The binder covers a mostly helical face of large ribosomal subunit protein uL13 from the DPANN group. Arginines and lysines line much of this surface, with a nonpolar patch of methionine, alanine and glycine among them and a short strand and a loop along one edge. The binder is a 78-residue minibinder that lays its second and third helices across this face.

Target sequence: MMKVIDATNLVLGRMATRVAKLALSGEEVAVVNCEKAVISGRQNSIVARYKAREVRATPFRGPRRRRHPERIVKRAIRGMLPAGKWTENSRGRLAFGRVKCYLGIPTEFKDKPLETIEKASFLKVTTPYYLTIEKLSQLLKGGHN

Starting binder sequence: SDKDDREILRKLRDLRRKLRRLRRARRRSKKGSKKVIDAYIAVDRAFEDIPDAFIKHRNSPIQEKVLEEVDDLNDEVD

In silico complex, binder last:
């Protein structure tokens, strides 16, 4: 049975930790509303960190695809998973295949109960210093899309 | 390697330290104060540093064990 997790107002790194653990345990996980997850911190610091991570990507894949909110979230989850050799069906590779990330809520999940991760909730903090993944995506694109 | 394990464990220790500082700040300051907010930001940053260490030290055998502890520490942010 697939768990459907609502990423709205969840802190990205803390949500990604829990999703990675669920996937390693064998759970199928859909993360919806990925654009509504958040990163705490100052905007310039967050943007600089994510731009630095882009340098490690291959040039033929196009950085714009990695800048989409569902790809940012999926990559955060991928980073938490053990890196195995691609030819060995490693635990991390198999776990990664169990995770799907979406913008908004796809119609296939509209009738399913949405779960949250209370321990990752941003709503416990009152701070002006955060970005949604949607805004981060916009800032990484530099407004020239 | 033992060097790779030590680097991952250093990031785990940093996360633990940031979490202790957050708990201390919450006891000593009002919710919403700069000290508490900065402590939350530091914790969230430390969570994001974990996958960078995993990628950099990708052949370390301790990654799953560290991930388990990191998830447990997620419960302690409150």
């Amino acid at each position: 049975m697939m768990k459907v997790i609502d990423a709205t107002n969840l802190v990205l790194g803390r949500m990604a930790t829990r999703v990675a653990k669920l996937a390693l345990s064998g759970e199928e996980v859909a993360v919806v509303n990925c654009e509504k997850a958040v990163i705490s911190g100052r905007q310039n610091s967050i943007v600089a960190r994510y731009k630095a991570r882009e340098v490690r990507a291959t040039p033929f894949r196009g950085p714009r695809r990695r800048r989409h909110p569902e790809r940012i979230v999926k990559r955060a989850i991928r980073g938490m998973l053990p890196a195995g050799k691609w030819t060995e069906n490693s635990r991390g590779r198999l776990a990664f295949g169990r995770v799907k990330c979406y913008l908004g809520i796809p119609t296939e999940f509209k009738d399913k109960p949405l779960e949250t991760i209370e321990k990752a909730s941003f709503l416990k903090v009152t701070t002006p210093y955060y970005l949604t993944i949607e805004k981060l995506s916009q800032l990484l694109k530099g407004g020239h899309n | 390697s033992d060097k790779d394990d030590r680097e991952i464990l250093r990031k785990l220790r940093d996360l633990r330290r940031k979490l202790r500082r957050l708990r201390r700040a919450r006891r000593r300051s009002k919710k919403g104060s700069k000290k508490v907010i900065d402590a939350y930001i530091a914790v969230d940053r430390a969570f994001e540093d974990i996958p960078d260490a995993f990628i950099k030290h990708r052949n370390s055998p301790i990654q799953e064990k560290v991930l388990e502890e990191v998830d447990d520490l997620n419960d302690e942010v409150d």

All structures and effects on binding described here are computed, and none is measured. Each mutant makes one change in the binder and is compared with the reference, the best design up to that point. The starting design is the first reference.

Tyr40→Glu is predicted to be harmful. The tyrosine, on the second helix, rests against target Val125. Glutamate keeps that contact and adds hydrogen bonds to target Thr126 and the backbone of Thr126 and Thr127. These bonds may not repay the cost of replacing an aromatic ring with a charge that must shed water to approach the loop.

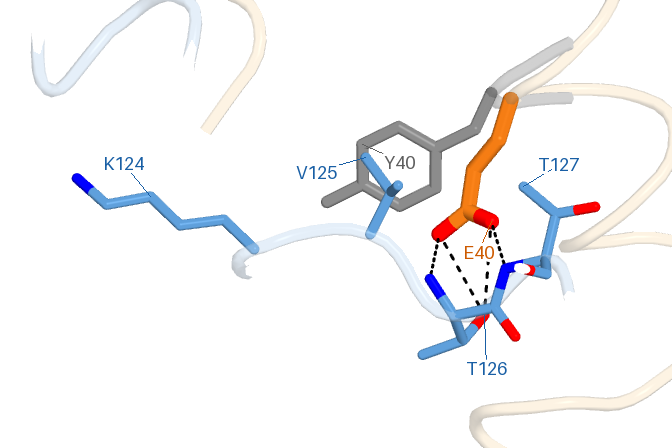
Tyr40→Glu beside target Val125, Thr126 and Thr127, with the old side chain in gray, the new one in orange and target residues in blue. Each close-up shows one of several predicted models, with close polar atoms joined by dashes; the text counts only contacts that most of the models share.

Lys31→Glu has an essentially neutral predicted effect and is not kept. From a binder loop, the lysine only grazes target Lys124, and glutamate is similarly marginal beside Lys124 and Thr126. Reversing a charge probably matters little at such a loose contact.

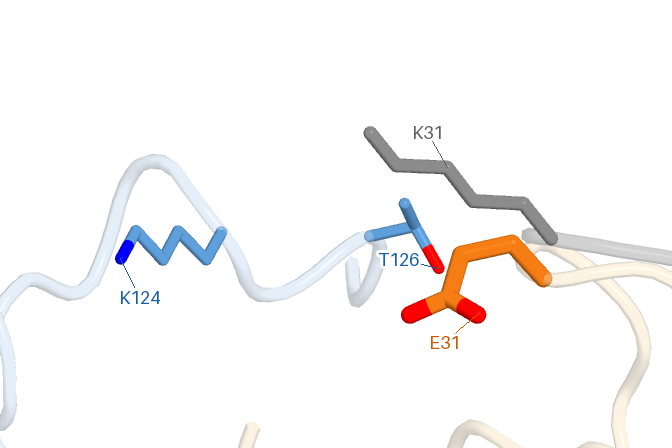
Lys31→Glu near target Lys124 and Thr126.

Leu67→Met makes the design far less likely to bind, by the model. This third-helix leucine sits against target Ala20 and Met80. Methionine keeps both and also reaches target Lys21 and Leu24, but binder Glu64, Glu68 and Asp71 lose their packing against target Arg91, Lys21 and Thr17, respectively. The longer side chain may disturb how the surrounding helix is seated.

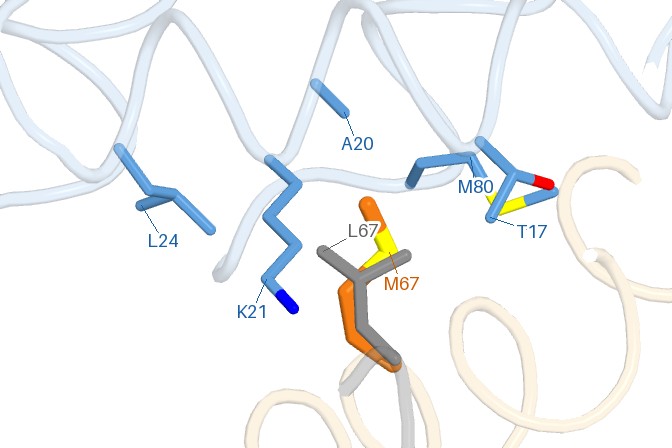
Leu67→Met among target Ala20, Lys21, Leu24 and Met80.

For Val70→Met the predicted effect is positive, and this mutant becomes the reference. Valine, on the third helix, touches target Thr17, whereas methionine lies against target Met80. Binder Gln63 also gains hydrogen bonds to the backbone of target Met80 and Leu81, although binder Asp71 loses some packing. A longer, flexible nonpolar side chain plausibly ties this position into the hydrophobic patch.

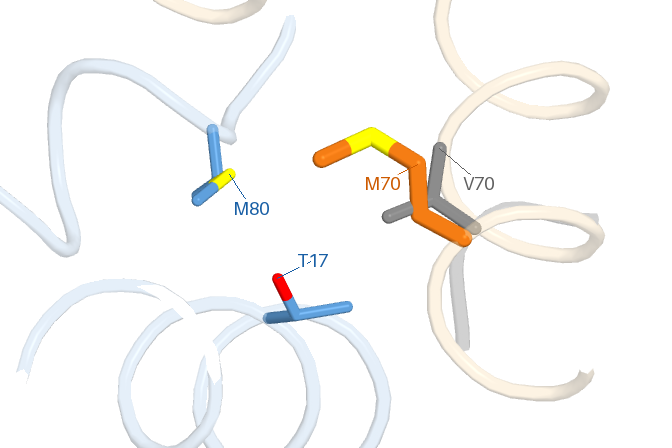
Val70→Met with target Thr17 and Met80.

Tyr40→Glu, made on the reference carrying Met70, has a negative predicted effect. As before, glutamate retains the tyrosine's contact with target Val125 and forms hydrogen bonds to Thr126 and Thr127. The same result in both backgrounds suggests that this loop is better served by the ring than by added polar bonds.

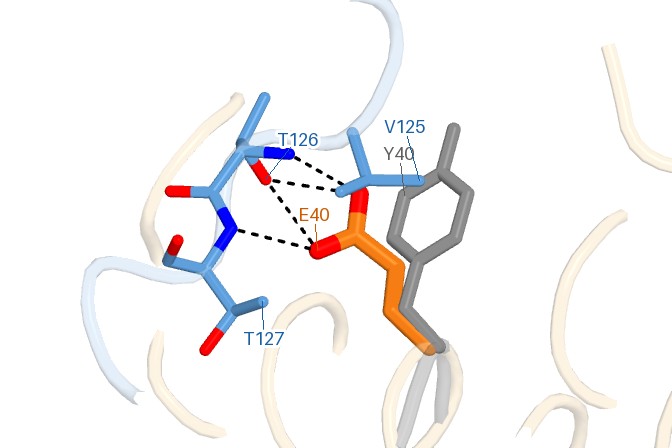
Tyr40→Glu in the Met70 binder, beside target Val125, Thr126 and Thr127.

With Phe54→Leu, the model finds the design less likely to bind. The phenylalanine extends from the second helix onto target Met80, while leucine hardly reaches Gly79 or Met80. The hydrogen bond from binder Gln63 to the target's Met80 backbone also disappears. Leucine is nonpolar too, but appears too short to cover the patch from here.

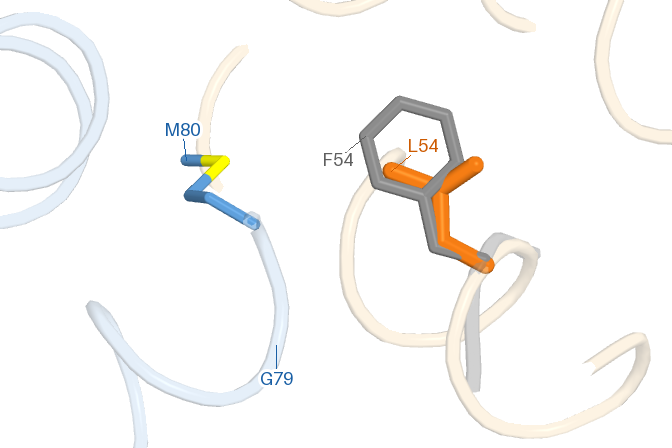
Phe54→Leu facing target Gly79 and Met80.

Glu48→Gln is predicted to be a harmful change. The glutamate, midway along the second helix, forms salt bridges with target Arg49 and Arg53 and a hydrogen bond with Tyr50. Glutamine loses these and only brushes the surface. Since the two side chains are nearly the same size, the negative charge is the likely requirement beside these arginines.

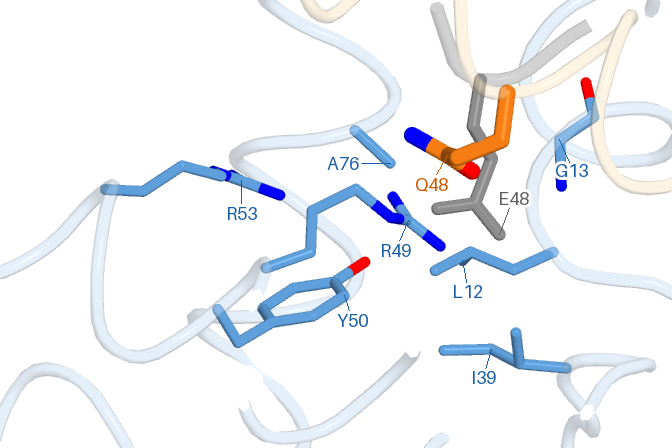
Glu48→Gln with target Arg49, Tyr50, Arg53 and their neighbours.

The predicted effect of Leu67→Tyr is strongly negative. In this reference the leucine fits against target Thr17, Ala20 and Met80, and tyrosine retains only Met80. Binder Phe54 and Gln63 also lose their contacts with that methionine. Taken with the Leu67→Met result, this points to a snug site that suits leucine's shape better than a longer chain or a bulky ring.

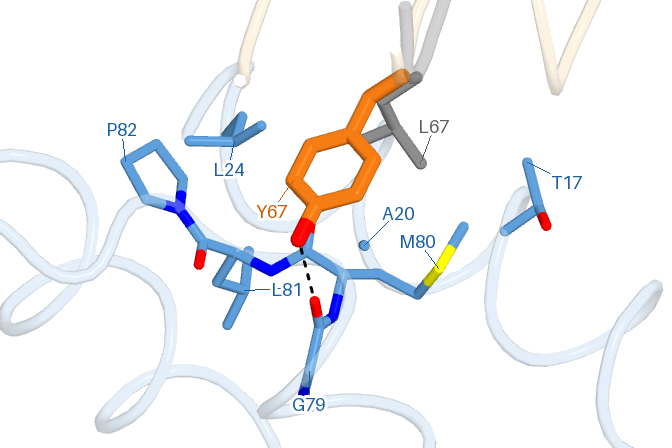
Leu67→Tyr among target Thr17, Ala20, Leu24 and Met80.

Phe47→Met is predicted to be very harmful. The ring, on the second helix, lies over target Gly13 and Arg14, and methionine touches only Arg14. Farther away, binder Phe54 comes off target Met80 and binder Glu64 off target Leu24. Glycine leaves the target's backbone exposed, and a flexible chain may cover that shallow spot poorly, though the contacts do not fully explain so large an effect.

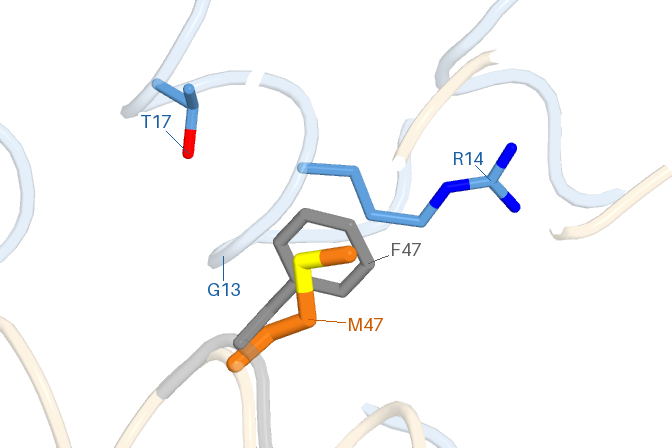
Phe47→Met over target Gly13, Arg14 and Thr17.

Phe47→Thr is predicted to be harmless, with no clear gain, so the reference keeps phenylalanine. Threonine holds the contact with target Gly13 and gives up Arg14, the reverse of methionine. An aromatic ring therefore seems dispensable, and covering Gly13 may matter more than touching Arg14.

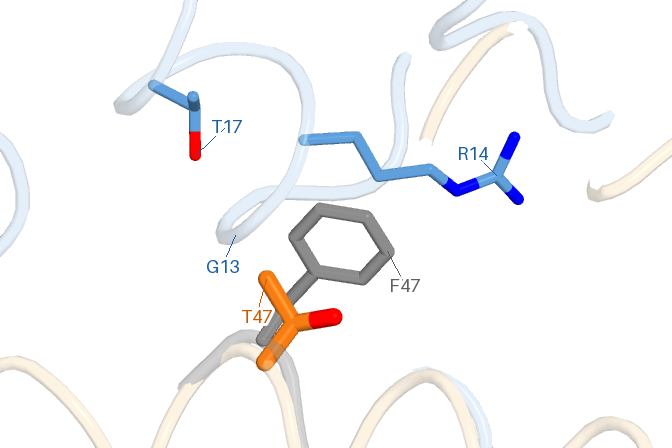
Phe47→Thr over target Gly13, Arg14 and Thr17.

Asp44→Glu leaves the design less likely to bind, by the model. The aspartate, on the second helix, nestles against target Val11 and Ser40, with a hydrogen bond to Ser40 and a salt bridge to Arg14. Glutamate preserves the salt bridge and the Val11 contact but loses Ser40. Its extra methylene probably carries the carboxylate past the serine.

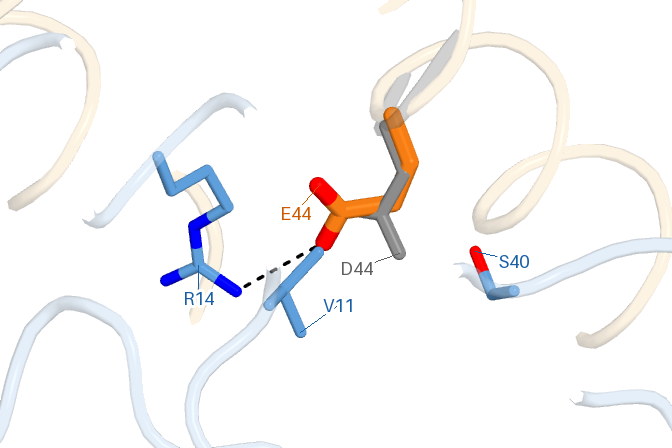
Asp44→Glu between target Val11, Arg14 and Ser40.

After Asp44→Asn, the design is about as likely to bind as the reference, by the model, and aspartate stays. Asparagine keeps the contact with target Val11 and the hydrogen bond to Ser40, and meets Arg14 with a hydrogen bond in place of the salt bridge. Length and hydrogen bonding seem to count for more than charge here, although a new salt bridge from binder Asp78 to target Arg14 may compensate.

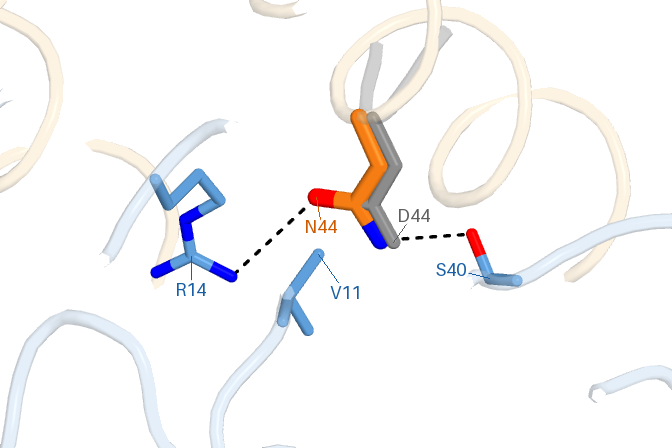
Asp44→Asn between target Val11, Arg14 and Ser40.

Asp71→Glu has a negative predicted effect. From the third helix, aspartate forms salt bridges with target Arg18, Lys21 and Lys119. Glutamate leans on Arg18 and Lys21 but pairs its charge only with Arg18 and Lys119. The shorter acid is apparently better centred in this basic cluster.

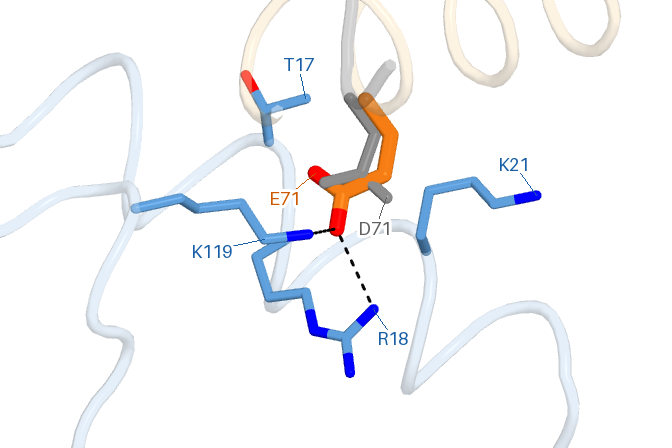
Asp71→Glu among target Arg18, Lys21 and Lys119.

Ile41→Val is predicted to be harmless but no real help, and it is not carried forward. Both side chains, on the second helix, touch target Ser40 and Gly41, and no other contacts shift. Isoleucine's extra carbon seems to add little.

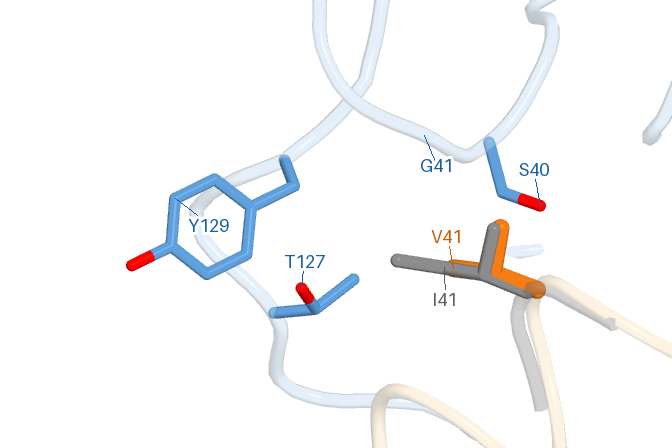
Ile41→Val near target Ser40, Gly41, Thr127 and Tyr129.

Pro51→Leu is predicted to be helpful, and it joins Met70 in the reference. Proline touches target Gly79 and Met80, and leucine keeps both while extending to Ala76 and Arg53. The gain comes even though binder Glu48 loses its salt bridge to target Arg49. Leucine probably fills the nonpolar patch more completely, and it restores a backbone NH that may steady the second helix. This mutant cannot separate the two effects.

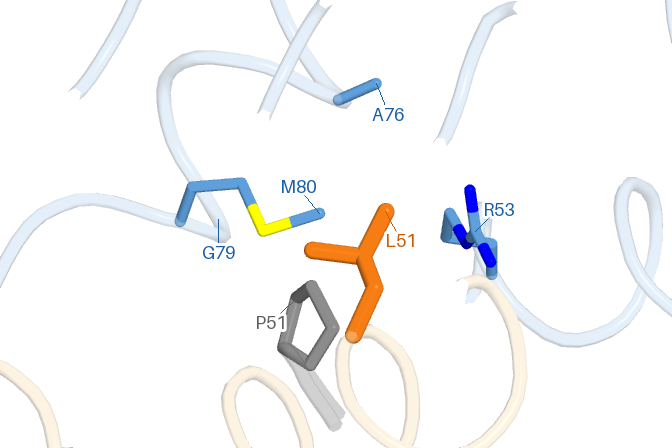
Pro51→Leu with target Arg53, Ala76, Gly79 and Met80.

Asp44→Ile is predicted to be severely harmful. The model cannot place this mutant on the target reliably, so its contacts are unknown. Isoleucine can make neither the aspartate's hydrogen bond to target Ser40 nor its salt bridge to Arg14, which fits the inference that this site needs a short polar side chain.

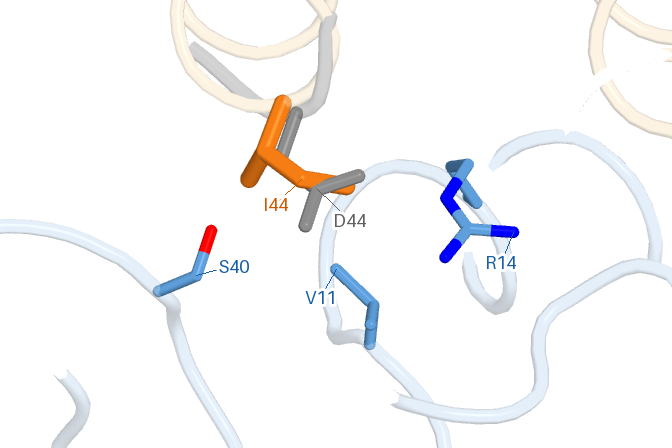
Asp44→Ile laid onto the reference's pose, beside target Val11, Arg14 and Ser40.

The best design overall is Val70→Met + Pro51→Leu. By the model it is far more likely to bind than the starting design, and its interface is predicted with confidence.

Final binder sequence: SDKDDREILRKLRDLRRKLRRLRRARRRSKKGSKKVIDAYIAVDRAFEDILDAFIKHRNSPIQEKVLEEMDDLNDEVD

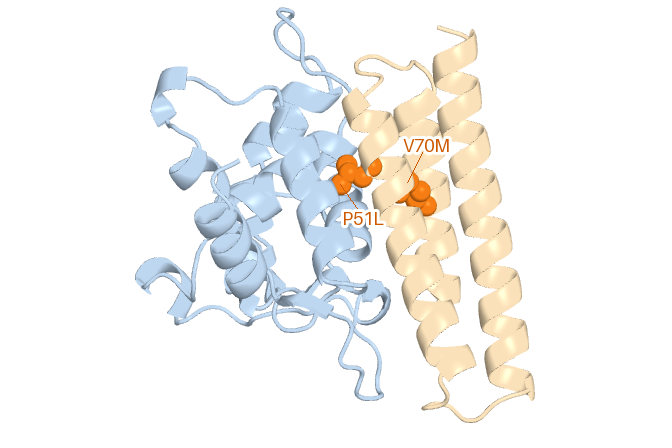
The whole final complex, with the target in pale blue, the binder in pale orange, and binder Leu51 and Met70 as orange spheres.

The predictions favor a binder that surrounds target Met80 with well-fitted nonpolar side chains: leucine at 51, phenylalanine at 54, leucine at 67 and methionine at 70. Both improvements add reach toward this patch, but the fit is specific to each position. Methionine or tyrosine at 67 is strongly disfavored, and shortening 54 to leucine also carries a cost.

Around that core, the predictions favor polar groups matched to the target's basic residues in charge and length. Binder position 48 wants an acid near target Tyr50 and Arg53, position 71 an aspartate near target Arg18 and Lys21, and position 44 an aspartate or asparagine linking target Arg14 and Ser40. Binder position 47 accepts phenylalanine or threonine over target Gly13, position 40 prefers tyrosine to glutamate, and positions 31 and 41 tolerate the changes tried. The other things to avoid in the binder are neutralizing 48, lengthening the acids at 44 or 71, and placing isoleucine at 44 or methionine at 47.